# Interface mutations in a minibinder designed against a phage tail termination protein

## The starting design

The target was a phage tail termination protein from Rahnella, possibly a single domain of it, and the binder was a helical miniprotein of 84 residues.

Target sequence: MTPSMHERFKQWITESGLIAGYKLQMYQWRQLTADKGTQRYAVIQPNGGTPVRNDLGSEFYILLMIVAGQNDVEQPALDAQAIINFTQANPFDDCLGYIENMDATPTPVFTEENRMVLRLQFRIVYGE

Starting design: SIKILSYEELKKKIDKQMELIKKGKVTKKEAIEFLHEMIRQYDALVEEAEQDPSKRKEAKERIRLIREFIRFLKKYGKKKLKNN

The predicted pose of the binder on its target:
Amino acid sequence: MTPSMHERFKQWITESGLIAGYKLQMYQWRQLTADKGTQRYAVIQPNGGTPVRNDLGSEFYILLMIVAGQNDVEQPALDAQAIINFTQANPFDDCLGYIENMDATPTPVFTEENRMVLRLQFRIVYGE
Amino acid sequence: SIKILSYEELKKKIDKQMELIKKGKVTKKEAIEFLHEMIRQYDALVEEAEQDPSKRKEAKERIRLIREFIRFLKKYGKKKLKNN
């Protein structure tokens, strides 16, 4: 049960090396004071599940939010796809259990500063 | 579109898969394919129990088998699986 599933997810995604150029944040995106508009962020937050599925099994949901720099589209989109592909190739982890990305292709949203935001949802079946 | 396995059918398949994995006779690709089959069973069982409350107890028992298989993979997966 402890440590939390979002802490386990943080370890898993960090060890993948796929967010190495990203500032990792938990729960909420917070633009750093030193960020002149080029900083990339990876934000991990719990994304609640359905009560019925939680009653029957040990399912956990995680949202990974990729926040690009201003006018920075191509590489963050490729990085998001790489994370999806990595999850498909490695649908199991000895800390998390079964992991799947729930979206085939995330729809980008843009901030007022023209930062692309991609939301990747994951379902985890912990295995007890 | 998926046929839900009985408790005995599911247990037999899982026990055999775990035995083969312990003996090093399962590739990583084969184990992932089996894991996906188990997750499809898991999802079908949850959906069935959501639509018919009288089936929840039996669904929980079969879901438990699948969760035990996932726990087994957590212990043995990296060590016993290879691309062969």

All structures and binding outcomes described here were predicted by computer, and none was measured.

The binder lay with helices 2 and 3 across target strand residues Y98, R123 and V125 and the adjoining loops. Its I32, L35, I39, I70 and L73 covered a largely hydrophobic patch formed by target P91, F92, Y98 and V125. To one side, binder V46, A49, K60 and I63 surrounded target L56. Polar links included a salt bridge from binder D43 to target R123 and a hydrogen bond from binder Y42 to target E59.

All mutations were in the binder. Each mutant was built on and compared with the working design, meaning the best design up to that point.

## The hydrophobic patch

Predicted affinity after I70S stood far below that of the working design. The isoleucine, on helix 3, had rested on target G97, V125 and G127, whereas serine kept no lasting contact. Glycines leave the target backbone exposed, and a small polar side chain probably could not cover this surface.

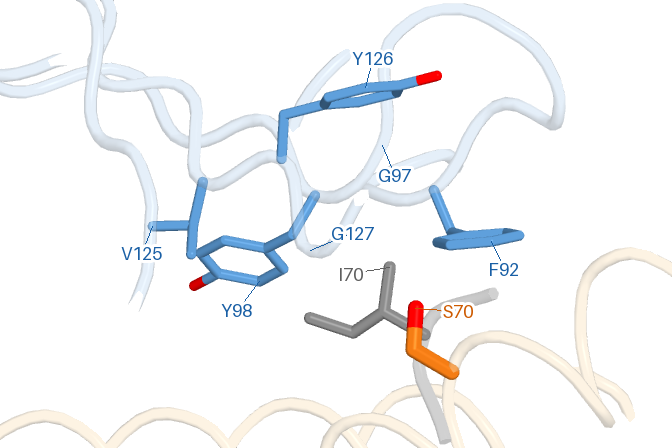
I70S near target G97, V125 and G127, with the old side chain in gray, the new one in orange and target residues in blue. Here and below, any dashes link polar atoms that lie close in one sampled model; only those that persist from model to model count as bonds in the text.

L35S with G77L made for a much worse binder in the prediction. On helix 2, L35 had spanned target F92 and Y98, but serine reached only F92. The new L77 on helix 3 met target D94, a charged partner ill suited to leucine. Lost aromatic packing was a plausible cause, although the mutations were not separated.

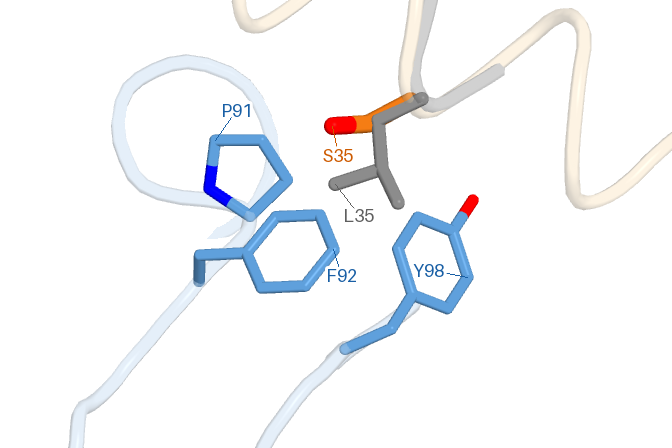
L35S beside target P91, F92 and Y98.

The mutant carrying I39Y and K78S was predicted to bind less strongly than the working design. Tyrosine retained the isoleucine's contacts with target Y98 and V125 and added hydrogen bonds to target E100 and R123. Binder S78 hydrogen-bonded to target D94, which the lysine had only grazed. These additions did not explain the decline, though burying polar groups can cost more than their new bonds repay.

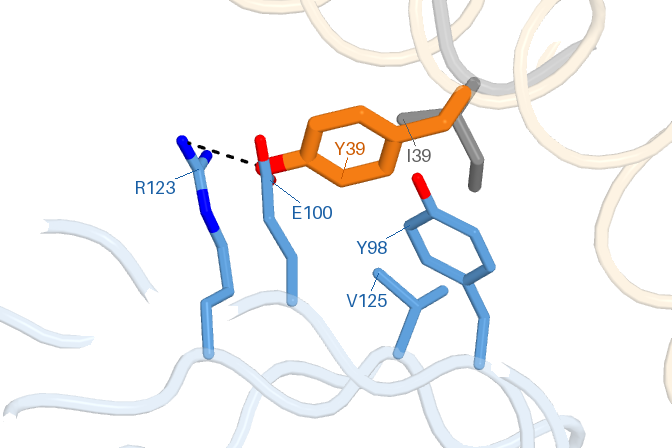
I39Y among target Y98, E100, R123 and V125.

Modelling suggested that I70W left affinity lower than before. Tryptophan kept target V125 and G127 and exchanged G97 for F92, while binder Y42 lost its hold on target E59. The large ring may have shifted the binder, implying that position 70 needed a suitable size as well as hydrophobicity.

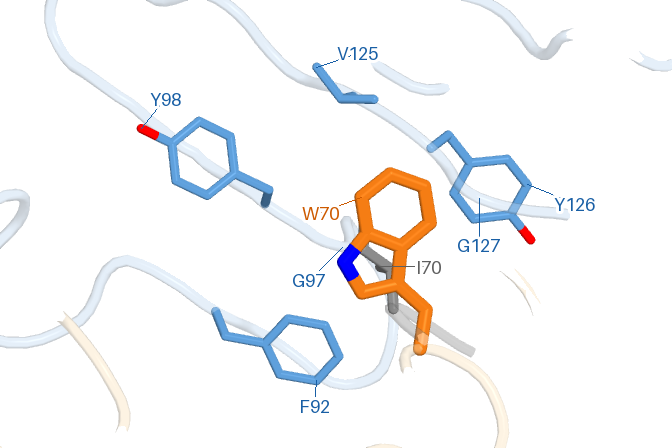
I70W near target F92, G97, V125 and G127.

After L35E and I63M, computed affinity fell far below that of the working design. The complex could not be placed reliably, so no new contacts could be assigned. A carboxylate against target F92 and Y98 would be costly to bury, but a contribution from the methionine, at a position that had faced target L56, could not be excluded.

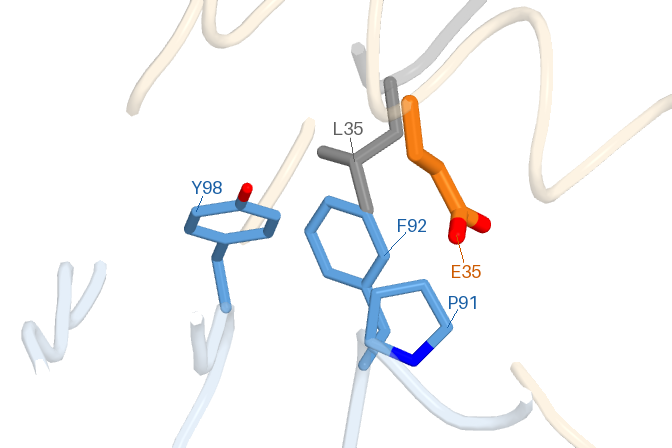
L35E with target P91, F92 and Y98.

## Around the end of the target chain

R71G yielded a better predicted binder. The arginine on helix 3 had lain against target E128, which glycine scarcely reached. Nearby, binder R67 gained contact with target G57 and a backbone-to-backbone hydrogen bond with E128. Removing the long side chain may have let the target's last residue settle against the helix, even though this brought it near the like-charged binder E68. R71G was carried forward.

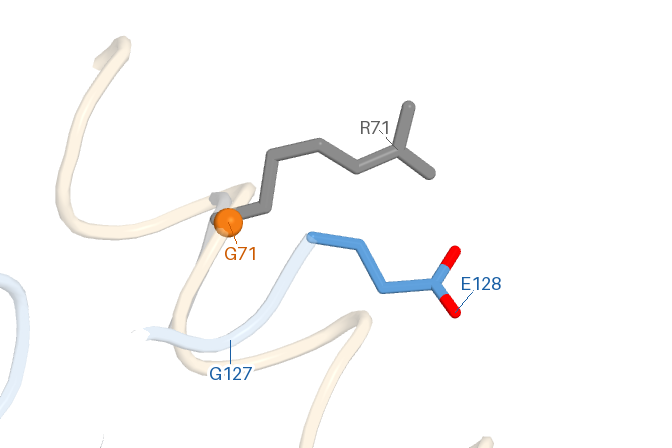
R71G beside target G127 and E128.

Binding of the L35F and R67F mutant was modelled as weaker than that of the working design. F35 touched the same target aromatics as leucine had. F67 kept the backbone bond to target E128 but gave up the arginine's salt bridge to it and its hydrogen bond to target S58. Binder I70 also lost target V125, so crowding by either ring was possible.

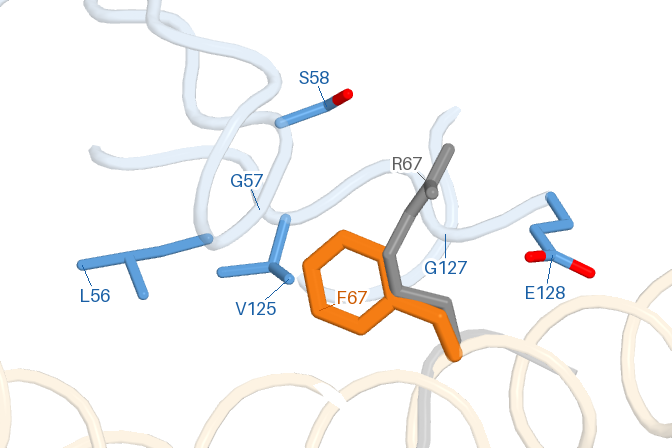
R67F near target G57, S58, V125, G127 and E128.

R67L together with K74R raised the predicted affinity. Leucine lay against target S58, G127 and E128 and preserved the backbone bond, suggesting that the salt bridge from position 67 was dispensable. R74, also on helix 3, reproduced the lysine's packing on target F92, D94, G97 and Y126 and its hydrogen bonds to Y126. The contacts did not reveal which mutation supplied the gain, and both entered the working design.

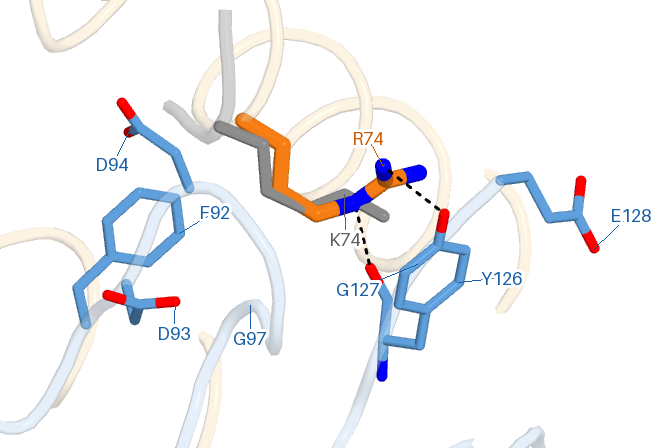
K74R among target F92, D94, G97 and Y126.

## The aromatic face and outlying positions

With Q51R and G77S, predicted affinity stood about level with that of the working design. Position 51 on helix 2 had no persistent target contact in either form, and S77 only brushed target F92 and D94. Neither mutation was kept.

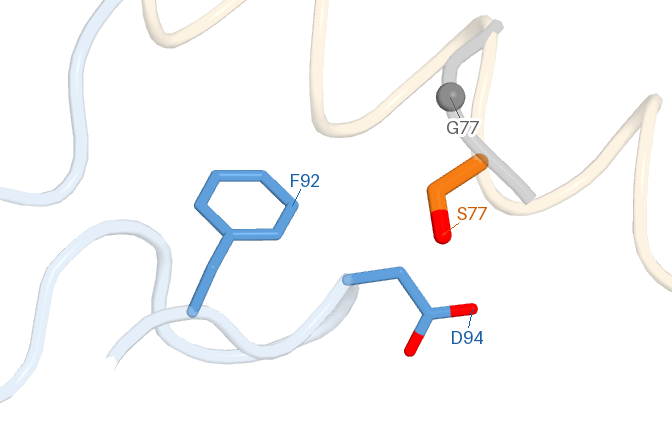
G77S near target F92 and D94.

I39W made for a far poorer binder by prediction. Like the earlier tyrosine, tryptophan extended beyond target Y98 and V125 to E100 and R123, and it hydrogen-bonded to E100. Binder Y42 lost contact with target G57. Both results were consistent with limited room over the target strands, where compact isoleucine fitted better than an aromatic ring.

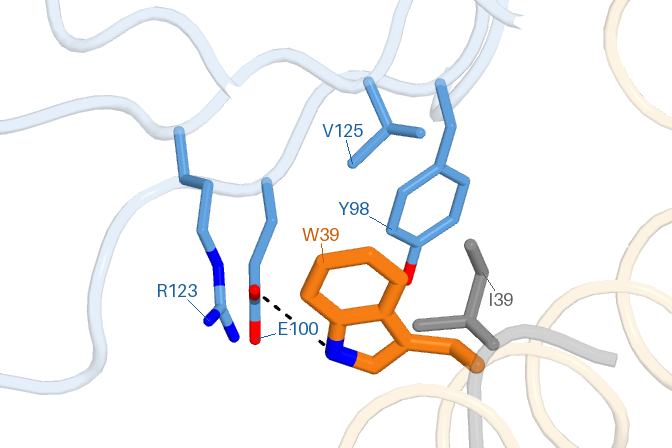
I39W against target Y98, E100, R123 and V125.

The Q17M mutant was expected to bind about as strongly as the working design. This helix 1 position lay outside the interface with either side chain. Contacts shifted elsewhere without evident net effect, and the glutamine was retained.

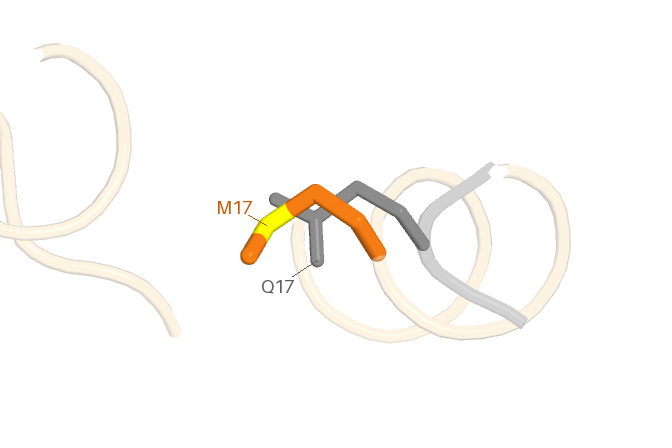
Q17M, with no target residue close enough to be drawn.

The model indicated that L73K with R74E lowered affinity. K73 still touched target F92, but brought a charge to a hydrophobic contact. E74 gained a hydrogen bond to the backbone of target G127, lost those to Y126 and placed a negative charge beside target D94. Either change could have been responsible.

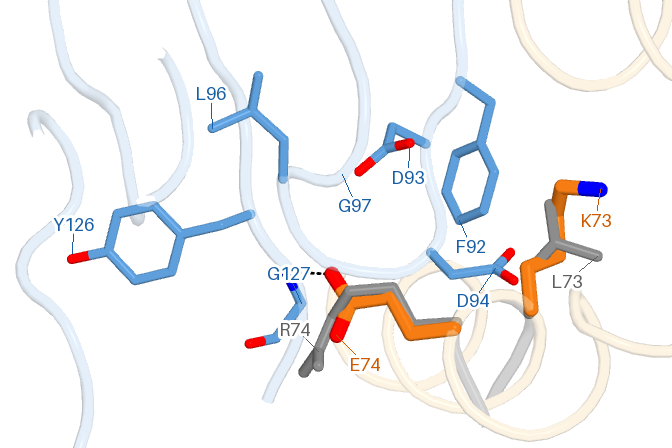
R74E and L73K near target F92, D94, Y126 and G127.

## Along the target loop from D55 to E59

Computed affinity after I63V and E68D was roughly that of the working design. Valine largely withdrew from target L56, and the shorter aspartate drew back from the like-charged target E128, which binder R64 now touched. The effects were perhaps small or offsetting, and the pair was not adopted.

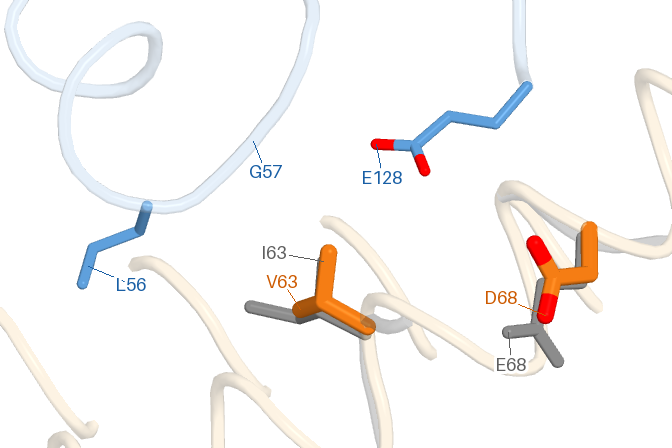
I63V and E68D with target L56, G57 and E128.

K60R gave an essentially unchanged binder in the model and was not kept. The lysine on helix 3 had only skimmed target D55 and L56, whereas arginine formed a salt bridge and a hydrogen bond to the backbone of D55. At the rim, competition from water may have left such bonds worth little.

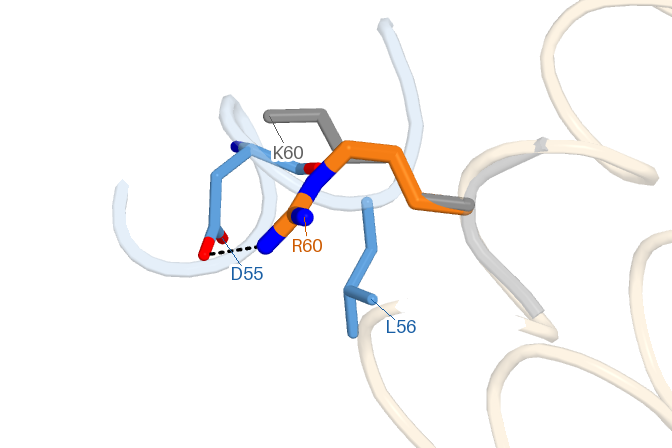
K60R beside target D55 and L56.

The mutant combining R56K and K78R was predicted to bind about as well as the working design. Binder K56 preserved the arginine's salt bridge to target D55, and R78 turned a packing contact with target D94 into a salt bridge. Either basic residue seemed acceptable at these sites, and the originals stayed.

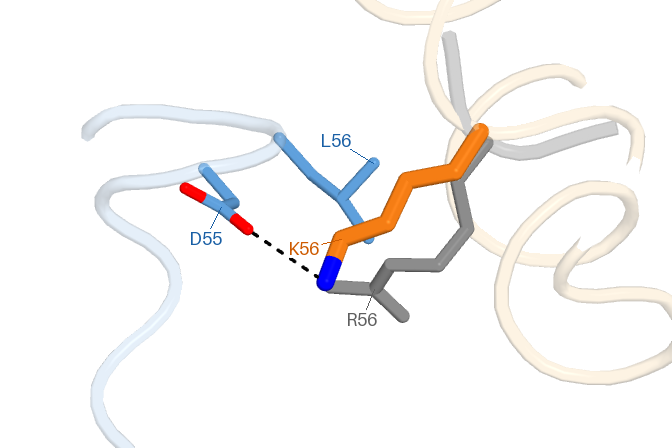
R56K next to target D55 and L56.

Y42P with D43N left the modelled affinity far lower than before. Binder Y42 had packed on target G57 and E59 and hydrogen-bonded to E59 and the S58 backbone. Proline did none of this and may also have distorted helix 2. N43 reduced the salt bridge with target R123 to a hydrogen bond, so both mutations plausibly contributed.

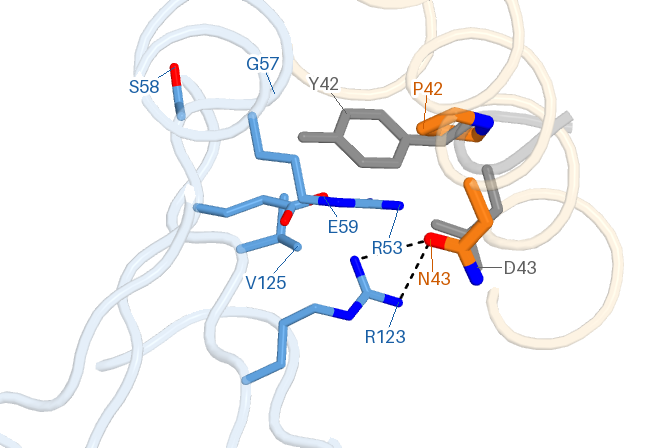
Y42P and D43N near target G57, S58, E59 and R123.

## Helix 3 and the opposing positions on helix 2

Following L35F and R74K, predicted affinity lay far below that of the working design. F35 added target P91 to its contacts with F92 and Y98. K74 kept the hydrogen bond to the target Y126 backbone but lost the other bond to that residue and the packing on F92. The result was compatible with a preference for leucine at 35, arginine at 74, or both.

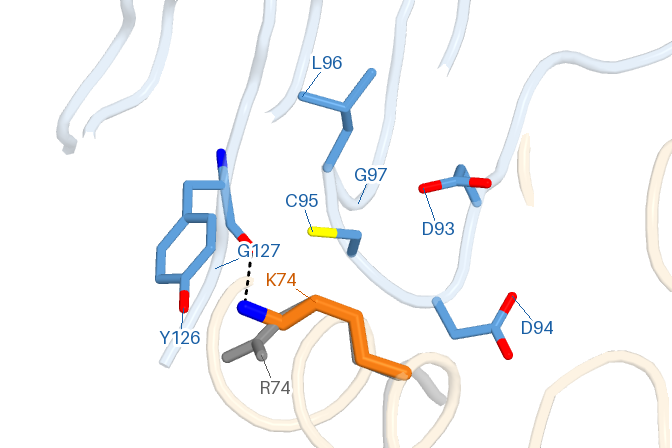
R74K near target D94, G97 and Y126.

A49I with I70V produced a binder of about the same predicted strength and was not carried forward. Position 49 exchanged target L56 for V52, while V70 kept target G127 but lost V125. Unlike serine or tryptophan, valine resembles isoleucine in shape and chemistry, which may explain the tolerance, although compensation by I49 remained possible.

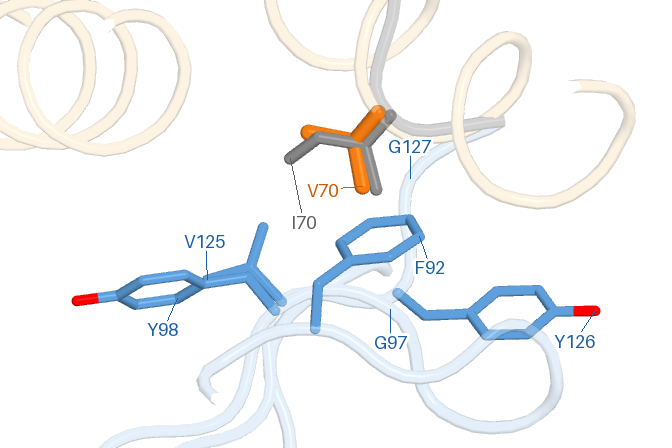
I70V near target V125 and G127.

Binding of the K80I mutant was computed to be about as strong as that of the working design. Neither side chain engaged the target steadily. Nearby, binder K78 gained a salt bridge to target D94 and binder L81 reached target F92, without apparent benefit, and the lysine was retained.

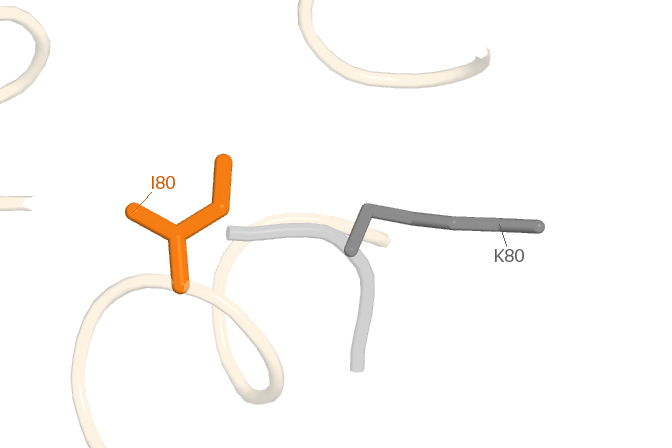
K80I, with the old binder laid onto the new pose and no target residue close enough to be drawn.

## The final design and the target's preferences

The best design overall carried R67L, R71G and K74R. It had a confidently modelled interface and was predicted to bind far better than the starting design.

Final design: SIKILSYEELKKKIDKQMELIKKGKVTKKEAIEFLHEMIRQYDALVEEAEQDPSKRKEAKERIRLILEFIGFLRKYGKKKLKNN

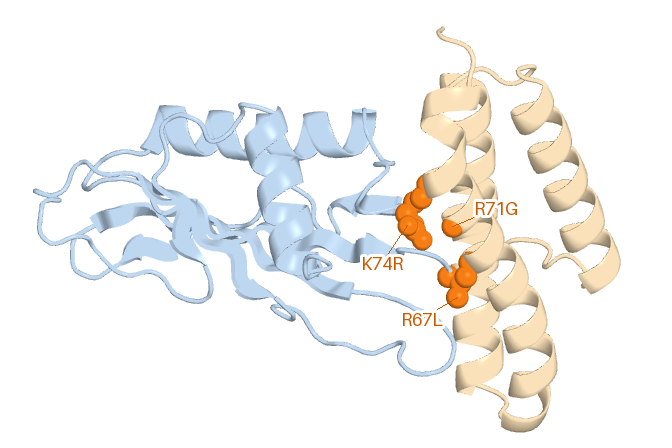
The final complex, with the target in pale blue, the binder in pale orange and side chains that differ from the start as orange spheres.

The predictions favored medium-sized aliphatic side chains at binder positions 35, 39 and 70, covering target F92, Y98, V125 and G127. Aromatic replacements fared worse at all three even when they added contacts, as did serine at 35 or 70 and glutamate at 35, although position 35 was never mutated alone.

Near the end of the target chain, the predictions favored glycine at binder position 71, apparently making room for target E128, and the pairing of L67 with R74, the latter hydrogen-bonding to target Y126. On the evidence of double mutants, they also favored keeping binder Y42 and D43 against target E59 and R123, keeping L73 on target F92, and avoiding proline at 42 or an acid at 74. Extra salt bridges at the rim and mutations away from the interface offered no predicted gain.